Reshaping an antibody Fv against general stress protein CsbD

A lone tryptophan lies on a helix near the amino terminus of the target, general stress protein CsbD from Emticicia. It belongs to a largely helical site that mixes hydrophobic and charged side chains. All structures and changes in binding described here were computed, not measured.

The target sequence, possibly one domain of the protein, was: MNREQLKEEWKVQKSKLLKKFSVLTEDDLFFREGHKDEMLERLQLILGKNKEELIMVFDAINQKQAKA

The starting Fv was: VH: EVQLVESGGGLVQPGGSLRLSCSASGFTFNIHAMHWVRQVPGKGLVWISFTNSGGSSTAYADSVRGRFIISRDNAKNTLYLEMNNLRGEDTAVYYCARDPWGSLDWGQGTLVTVSS VL: DIQLTQSPDSLAVSLGERATINCKSSQSLFSTFLGSDSLNWYQQRPGQPPRLLIHWATTRESGVPDRFSGSGFGTDFTLTITSLQAEDVAIYYCQQDFSLSLTFGQGTKLEIK

This is the structural model for those sequences.
Amino acid sequence: MNREQLKEEWKVQKSKLLKKFSVLTEDDLFFREGHKDEMLERLQLILGKNKEELIMVFDAINQKQAKA
Amino acid sequence: EVQLVESGGGLVQPGGSLRLSCSASGFTFNIHAMHWVRQVPGKGLVWISFTNSGGSSTAYADSVRGRFIISRDNAKNTLYLEMNNLRGEDTAVYYCARDPWGSLDWGQGTLVTVSS
Amino acid sequence: DIQLTQSPDSLAVSLGERATINCKSSQSLFSTFLGSDSLNWYQQRPGQPPRLLIHWATTRESGVPDRFSGSGFGTDFTLTITSLQAEDVAIYYCQQDFSLSLTFGQGTKLEIK
Repeated sequence: MNREQLKEEWKVQKSKLLKKFSVLTEDDLFFREGHKDEMLERLQLILGKNKEELIMVFDAINQKQAKA
Repeated sequence: EVQLVESGGGLVQPGGSLRLSCSASGFTFNIHAMHWVRQVPGKGLVWISFTNSGGSSTAYADSVRGRFIISRDNAKNTLYLEMNNLRGEDTAVYYCARDPWGSLDWGQGTLVTVSS
Repeated sequence: DIQLTQSPDSLAVSLGERATINCKSSQSLFSTFLGSDSLNWYQQRPGQPPRLLIHWATTRESGVPDRFSGSGFGTDFTLTITSLQAEDVAIYYCQQDFSLSLTFGQGTKLEIK
């Protein structure tokens, strides 16, 4: 996967996160290149989620299947 | 600032036990997974054990499975390693580490020496 | 377990010159979730704990001099140190955080020639 594809996927993910969680803002989802970890830690605190739970949030917004 | 301070190391005879502690500050402890990693003096770094943020899921390297027990007390911001039936090859500096998103934060280490 | 093999085991480089350390992984470390390779580089000076230099293969940590850089992807990674300084004498480790059970390269000892 190249850098442009990752940027396009992020735009879609960001839109879905903002719609799903009204507490989130554009600034909460901002990160500089190479610093996505800082944004992910910030999301953990805002959403009250550990790492595994946050990964499940991303899995849910990216998935196109029925699951539990 | 993330700070991890290990304690409880010392000299112990083979077959003995020790309990290591790691005091955490500068971050929200109860949402992060933690590890223990050790280093035999003059040798490389070796992962030993993992626990998830809640303490409900653990993993161990084969060399310590059944002898070491990782645990945490999220109310006290403390990670523990109970070491039982110690052997000479367990002599090492023991580090605790926070595992956020692929870049570990390390403590200063505590030395455990297993010698008769 | 994911195996990491560093090369060389040791090297001696003159002050001001360039040092190159390689790390090869037994499998790809690329995380589609992170959009990055889960490969880190550490420096360990004698008597000190490991210090993180580079995370996610290429991202230099705050306070790490510009002469340190990471490159590579997938299974092949490189730490490059330009304009070598006396304080760069240390052992350097690569480390993967792709899987739950972390693994480290065996280390590369860097000395001044």

Residues marked VH or VL belong to the binder's heavy or light chain, numbered sequentially along each, and unmarked residues belong to the target. Each candidate was made from, and compared with, the best design so far, called the parent.

1. The first candidate was VH H32->L + VL T32->V + VL F33->W. VH H32 had rested against E41, VL T32 had grazed L6, and VL F33 had lain against L40, I55 and F58 while its backbone hydrogen-bonded to K36. With these substitutions, engagement was predicted to be severely impaired. No reliable pose emerged, so the cause could not be traced, and the starting design remained the parent.

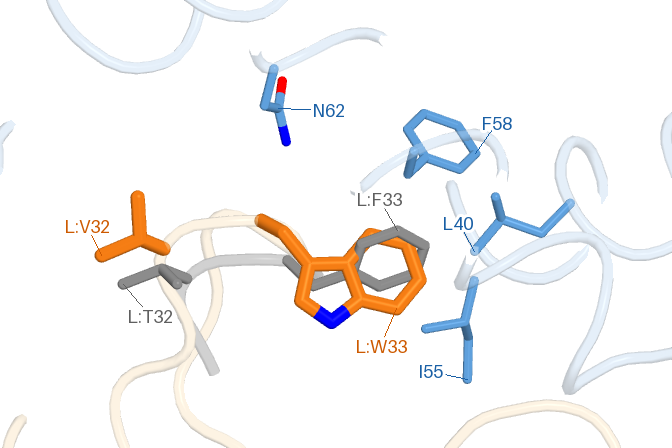
VL F33->W and VL T32->V are shown near L40, I55, F58 and N62, with old side chains gray, new ones orange and target residues blue. Only one of the repeated predictions is pictured each time, with dashes for its possible hydrogen bonds; only those that persist from model to model count as bonds in the text.

2. Next came VH P100->L + VL S31->R + VL G35->L. The proline's backbone had hydrogen-bonded to K51, the serine had made no steady contact, and the glycine had brushed L6. This candidate's modelled hold was stronger, and it became the parent. VL L35 settled against L6, E9 and the tryptophan, W10, whereas the other new side chains made only glancing contacts. The pose shifted: VH D99 gained a salt bridge to K51 and the VL L34 backbone a hydrogen bond to K36, while VH R98 lost its bridge to E41. Covering the hydrophobic patch at L6 and W10 plausibly helped, although no substitution was tested alone.

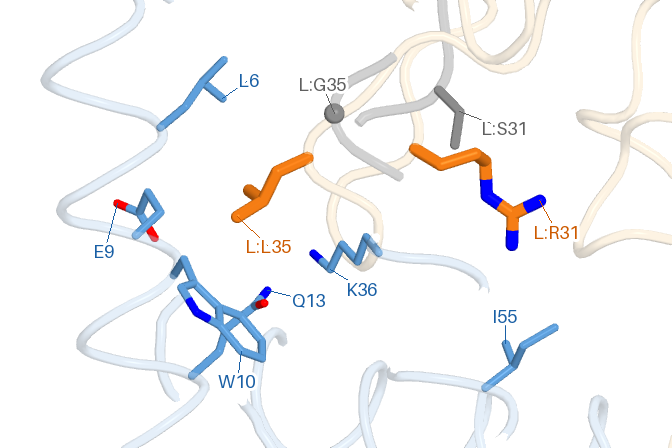
VL G35->L and VL S31->R are shown with L6, E9, W10, Q13, K36 and I55.

3. In VH G54->R + VL F33->G, the CDR-H2 glycine had lacked a steady partner, and the CDR-L1 phenylalanine had covered I55 and F58. Predicted affinity was higher, and both substitutions were carried forward. VH R54 formed a salt bridge with E53, lay along N50 and hydrogen-bonded to the G48 backbone. The VL G33 backbone bonded to Q13, while VL L34 took over contact with F58 and VL W56 reached L40. The arginine probably suited its acidic neighbor, and removing the ring may have let CDR-L1 settle differently.

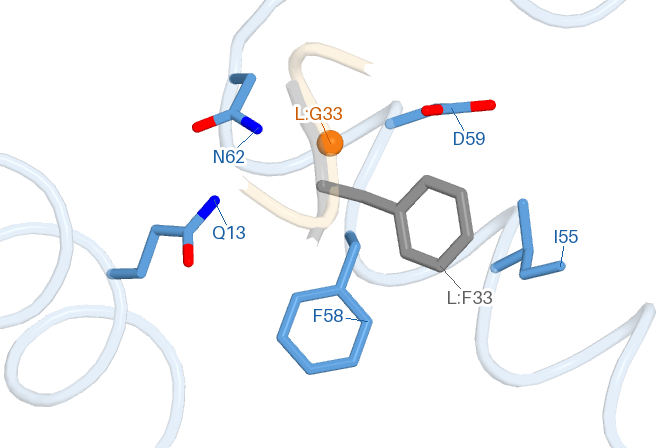
VL F33->G is shown with Q13, I55, F58, D59 and N62.

4. The candidate VH S53->N + VH R54->D replaced a serine that skimmed N50 and the arginine that engaged G48, N50 and E53. Engagement was expected to be roughly preserved, and the parent was kept. VH D54 found no steady partner, but VH N53 leaned on N50 and hydrogen-bonded to it. That gain may have offset the loss, or the arginine may have contributed less than its contacts suggested.

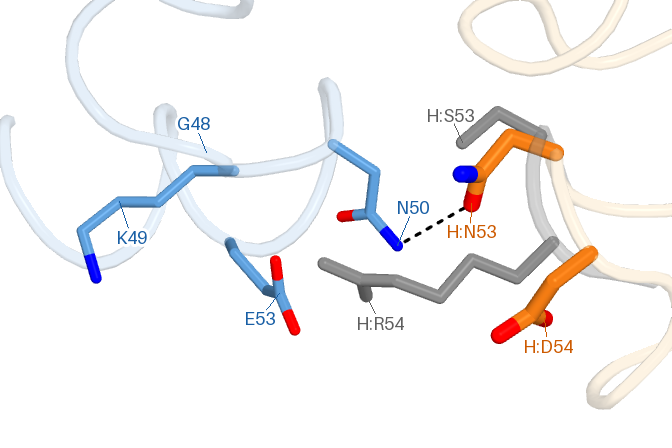
VH R54->D and VH S53->N are shown with G48, K49, N50 and E53.

5. The substitutions VH D99->E + VL G33->F + VL T59->R altered, respectively, the salt bridge partner of K51, the backbone partner of Q13 and a residue resting on G34. The computed hold was far weaker, and the parent stood. All three side chains had grown, so crowding was possible, but there was no dependable pose to confirm it.

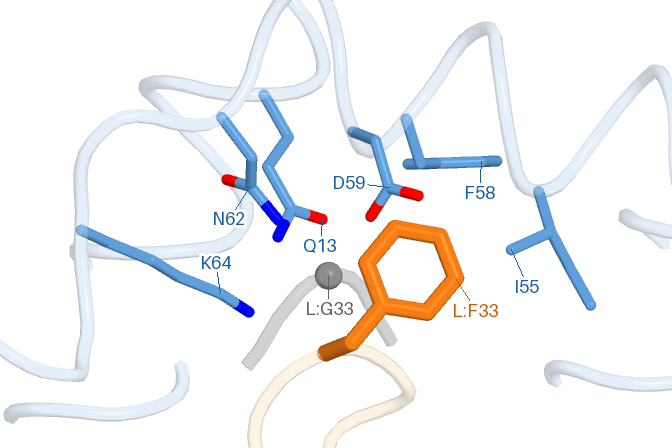
VL G33->F is shown with Q13, I55, F58, D59, N62 and K64.

6. Before VH I31->L + VL G33->N + VL L35->I, VH I31 had touched E41 and L45 and bonded through its backbone to Q44. VL G33 had bonded to Q13, and VL L35 had covered L6, E9, W10 and Q13. Predicted affinity was much lower, and the candidate was dropped. Its placement was uncertain. Leucine and isoleucine branch differently and need not fit the same surface, but losing the flexible glycine could equally have been responsible.

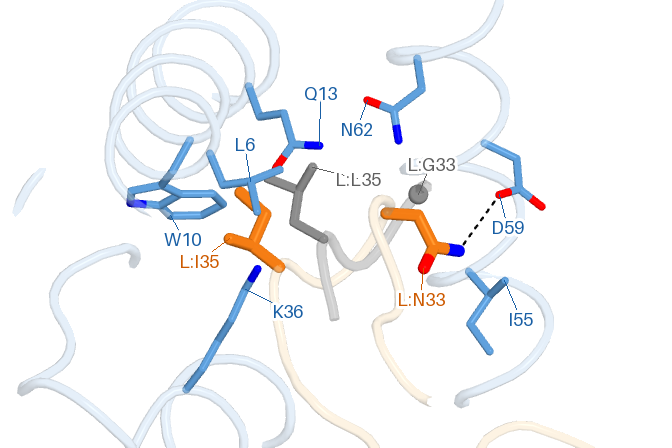
VL L35->I and VL G33->N are shown with L6, W10, Q13, K36, I55, D59 and N62.

7. The pair VH N52->D + VL T32->R changed two peripheral residues, the asparagine grazing N50 and E52 and the threonine grazing Q13 and N62. Engagement was predicted to be enhanced, making this the new parent. VL R32 formed a salt bridge with E9 and lay against N62, while VH D52 stayed marginal. Elsewhere, VH F50 met E52, and VH W101 in CDR-H3 reached F58. The long cationic side chain, able to reach an acid that threonine had not, seemed the likelier contributor.

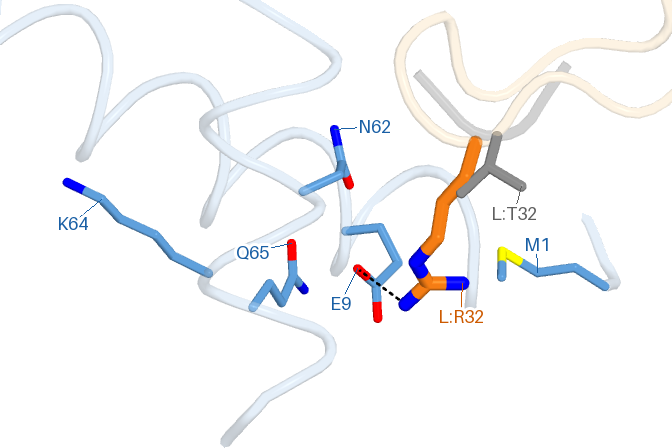
VL T32->R is shown with M1, E9, N62, K64 and Q65.

8. The candidate VL R32->T + VL G33->F restored two starting residues. The arginine had engaged E9 and N62, and the glycine now only skimmed Q13, F58, D59 and N62. The modelled hold was far weaker, so the parent was retained. VL F33 regained I55 and F58, but the E9 bridge vanished, as did one that VL R31 made with D59 in the parent. VH W101 lost F58, and VH D52 came close to the like-charged E52. The ring apparently did not repay these losses.

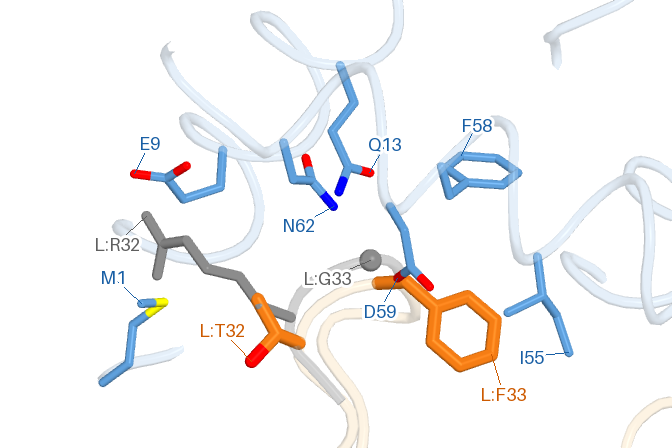
VL G33->F and VL R32->T are shown with M1, E9, Q13, I55, F58, D59 and N62.

9. In VH H32->K + VH R54->H + VH L100->Y, the histidine had rested on E41, the arginine had engaged G48, N50 and E53, and the leucine had brushed E41. Computed affinity was lower, and the parent stayed. VH K32 formed a salt bridge with E41, VH Y100 hydrogen-bonded to it and touched D37, and VH H54 bonded only to N50. However, VH I31 lost Q44 and L45, and VH W101 lost F58. The new polar contacts may have come at the cost of a closer fit elsewhere.

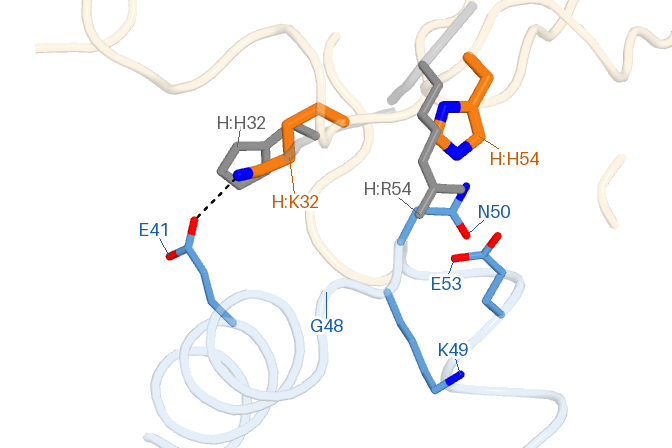
VH R54->H and VH H32->K are shown with E41, G48, K49, N50 and E53.

10. The pair VH D52->K + VL L35->H replaced an aspartate at the fringe of N50 and E52 and the leucine covering L6, E9 and W10. Engagement was expected to be greatly impaired, and neither substitution was kept. The complex could not be modelled with confidence. A polar ring on the hydrophobic patch was a plausible cause, though the lysine could not be excluded.

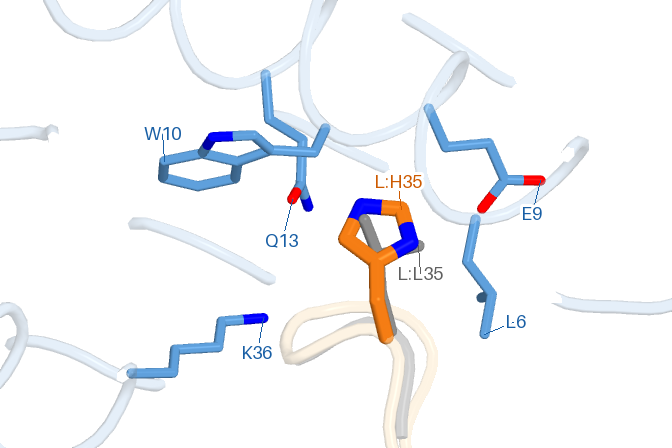
VL L35->H is shown with L6, E9, W10, Q13 and K36.

11. The candidate VH S53->N + VL F30->Q + VL R32->S changed residues that had skimmed N50, covered L6, and engaged E9 and N62, respectively. Its predicted hold was much weaker, and it was set aside. VH N53 again bonded to N50 and VL S32 bonded to N62, but VL Q30 merely grazed M1. The E9 bridge was gone, and VL L35 lost L6 and E9, although VL L34 gained contacts that included W10. Since VH N53 had been tolerated in candidate 4, the loosened CDR-L1 was the likelier cause.

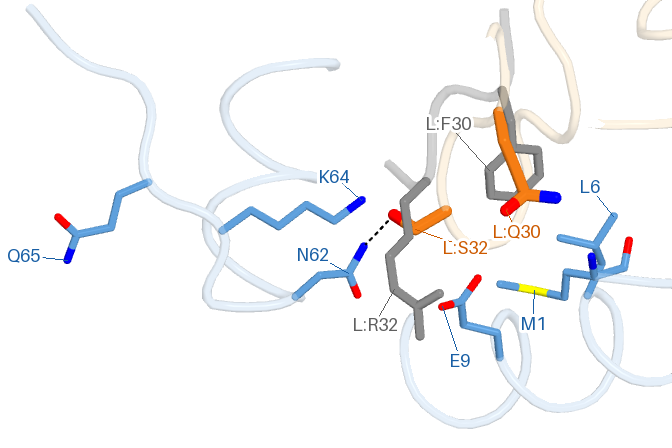
VL R32->S and VL F30->Q are shown with M1, L6, E9, N62, K64 and Q65.

12. The substitutions VH I31->A + VL F30->G affected an isoleucine contacting E41, Q44 and L45 and a phenylalanine lying on L6. Modelled affinity fell far below that of the parent, which was kept. No trustworthy pose was found. Both substitutions removed nonpolar surface, and presumably left L45 and L6 less well covered.

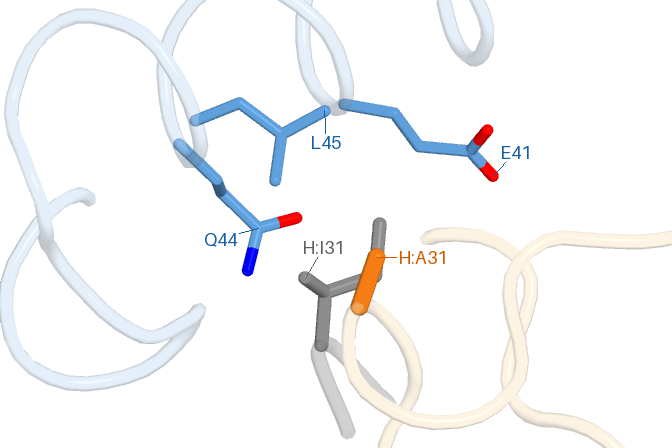
VH I31->A is shown with E41, Q44 and L45.

13. In VH I31->L + VH F50->Y + VL L34->E, the isoleucine had met E41, Q44 and L45, and the phenylalanine had met E52. The leucine had lain against F58, its backbone bonded to K36. Engagement was predicted to be severely impaired, and the parent stood. The binding geometry was unresolved. Placing a carboxylate against F58 would probably be costly, but VH L31, shared with candidate 6, was also suspect.

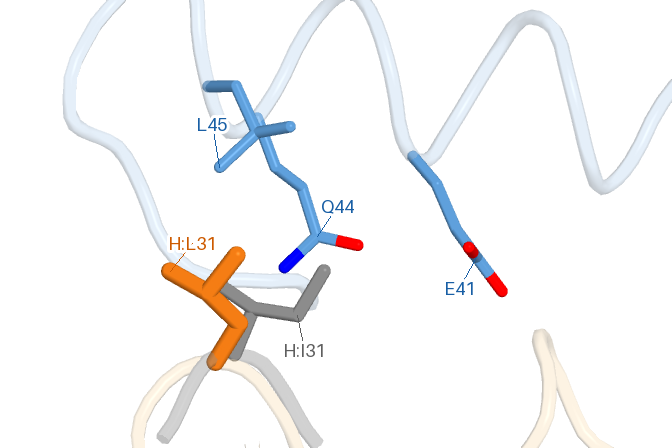
VH I31->L is shown with E41, Q44 and L45, the candidate superposed on the parent's pose.

14. The pair VL G33->F + VL L35->G returned two positions to their starting residues. The glycine had skimmed Q13, F58, D59 and N62, and the leucine had covered L6, E9 and W10. The computed hold was far weaker, and the candidate was discarded. VL F33 recovered its original contacts with K36, L40, I55 and F58, but VL G35 only brushed L6. As in candidate 8, VH W101 lost F58 and VL R31 lost D59, suggesting that the ring favored an arrangement lacking those contacts.

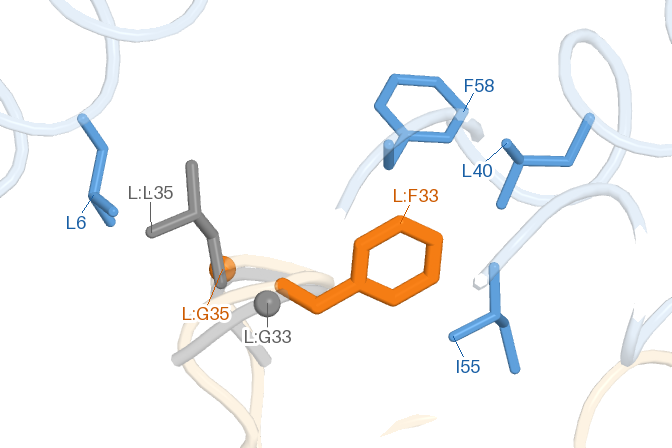
VL G33->F and VL L35->G are shown with L6, L40, I55 and F58, the parent superposed on the candidate's pose.

15. The candidate VH A33->H + VL T59->Y replaced an alanine that grazed E52 and a CDR-L2 threonine resting on G34. Its affinity was predicted to be lower, so the parent remained. VH H33 reached N50 and K51, and VL Y59 spread over R3, E33 and G34. Meanwhile, VH F50 lost E52, VH W101 lost F58 and VL W56 lost D37. The larger side chains may have nudged the Fv away from its established contacts.

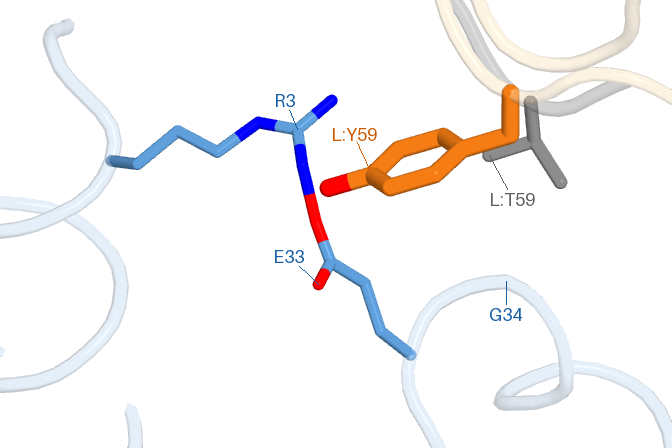
VL T59->Y is shown with R3, E33 and G34.

16. Before VH A33->I + VL F30->H + VL L35->E, the alanine had skimmed E52, the phenylalanine had touched L6, and the leucine had covered L6, E9 and W10. Engagement was expected to be greatly impaired, and nothing was carried forward. No convincing pose was obtained. Both residues on L6 had become more polar, and the glutamate might also have repelled E9.

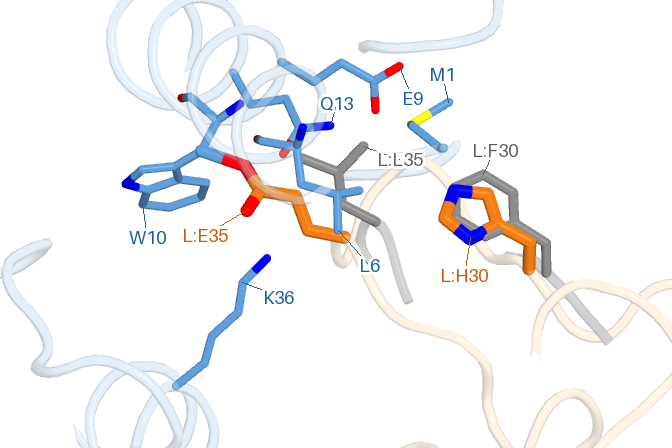
VL L35->E and VL F30->H are shown with M1, L6, E9, W10, Q13 and K36.

17. The substitutions VH R54->L + VH D99->W + VL G33->N replaced the salt bridge partners of E53 and K51, along with the glycine near Q13, F58, D59 and N62. The modelled hold was far weaker, and the parent was retained. The Fv could not be placed reliably. Because candidate 4 had tolerated losing VH R54, suspicion fell more on the bulky replacement for the K51 partner or on the loss of the glycine.

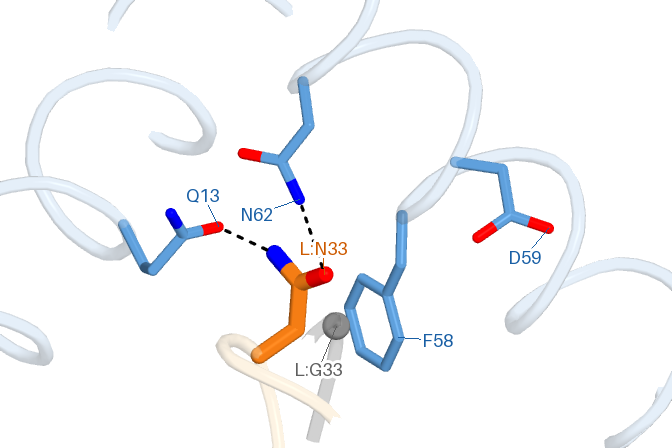
VL G33->N is shown with Q13, F58, D59 and N62.

Candidate 7 was the best design overall, with a confidently modelled interface and far better predicted binding than the start. It carried VH N52->D + VH G54->R + VH P100->L + VL S31->R + VL T32->R + VL F33->G + VL G35->L.

Its sequence was: VH: EVQLVESGGGLVQPGGSLRLSCSASGFTFNIHAMHWVRQVPGKGLVWISFTDSRGSSTAYADSVRGRFIISRDNAKNTLYLEMNNLRGEDTAVYYCARDLWGSLDWGQGTLVTVSS VL: DIQLTQSPDSLAVSLGERATINCKSSQSLFRRGLLSDSLNWYQQRPGQPPRLLIHWATTRESGVPDRFSGSGFGTDFTLTITSLQAEDVAIYYCQQDFSLSLTFGQGTKLEIK

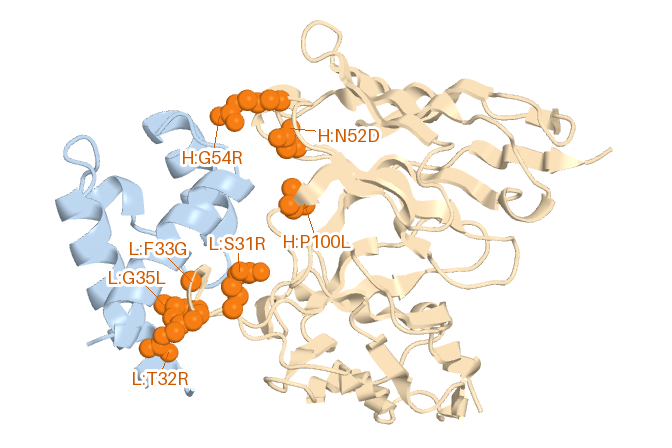
The final complex is shown with the target pale blue, the binder pale orange and the side chains that differ from the start as orange spheres.

The predictions favored a binder that covered the target's hydrophobic surfaces and paired with the charges around them. VH W101, never substituted, lay at the center against L40, Q44, K51, L54, I55 and F58, with VL L34 and VL W56 covering neighboring surface. The patch at L6 and W10 suited an aromatic ring at VL 30 and leucine at VL 35, while L45 suited isoleucine at VH 31. The favored charges were arginines at VL 31 and VL 32, facing D59 and E9, and aspartate at VH 99, facing K51. Arginine at VH 54 complemented E53 but appeared replaceable when accompanied by asparagine at VH 53.

Once glycine occupied VL 33, every candidate that replaced it was predicted to bind far worse. The predictions also disfavored polar or truncated residues at VL 30 and VL 35, an acid at VL 34, and added bulk at VH 33 and VL 59, where new contacts came with the loss of existing ones. Because substitutions were always made in groups, these preferences for individual positions remained inferences.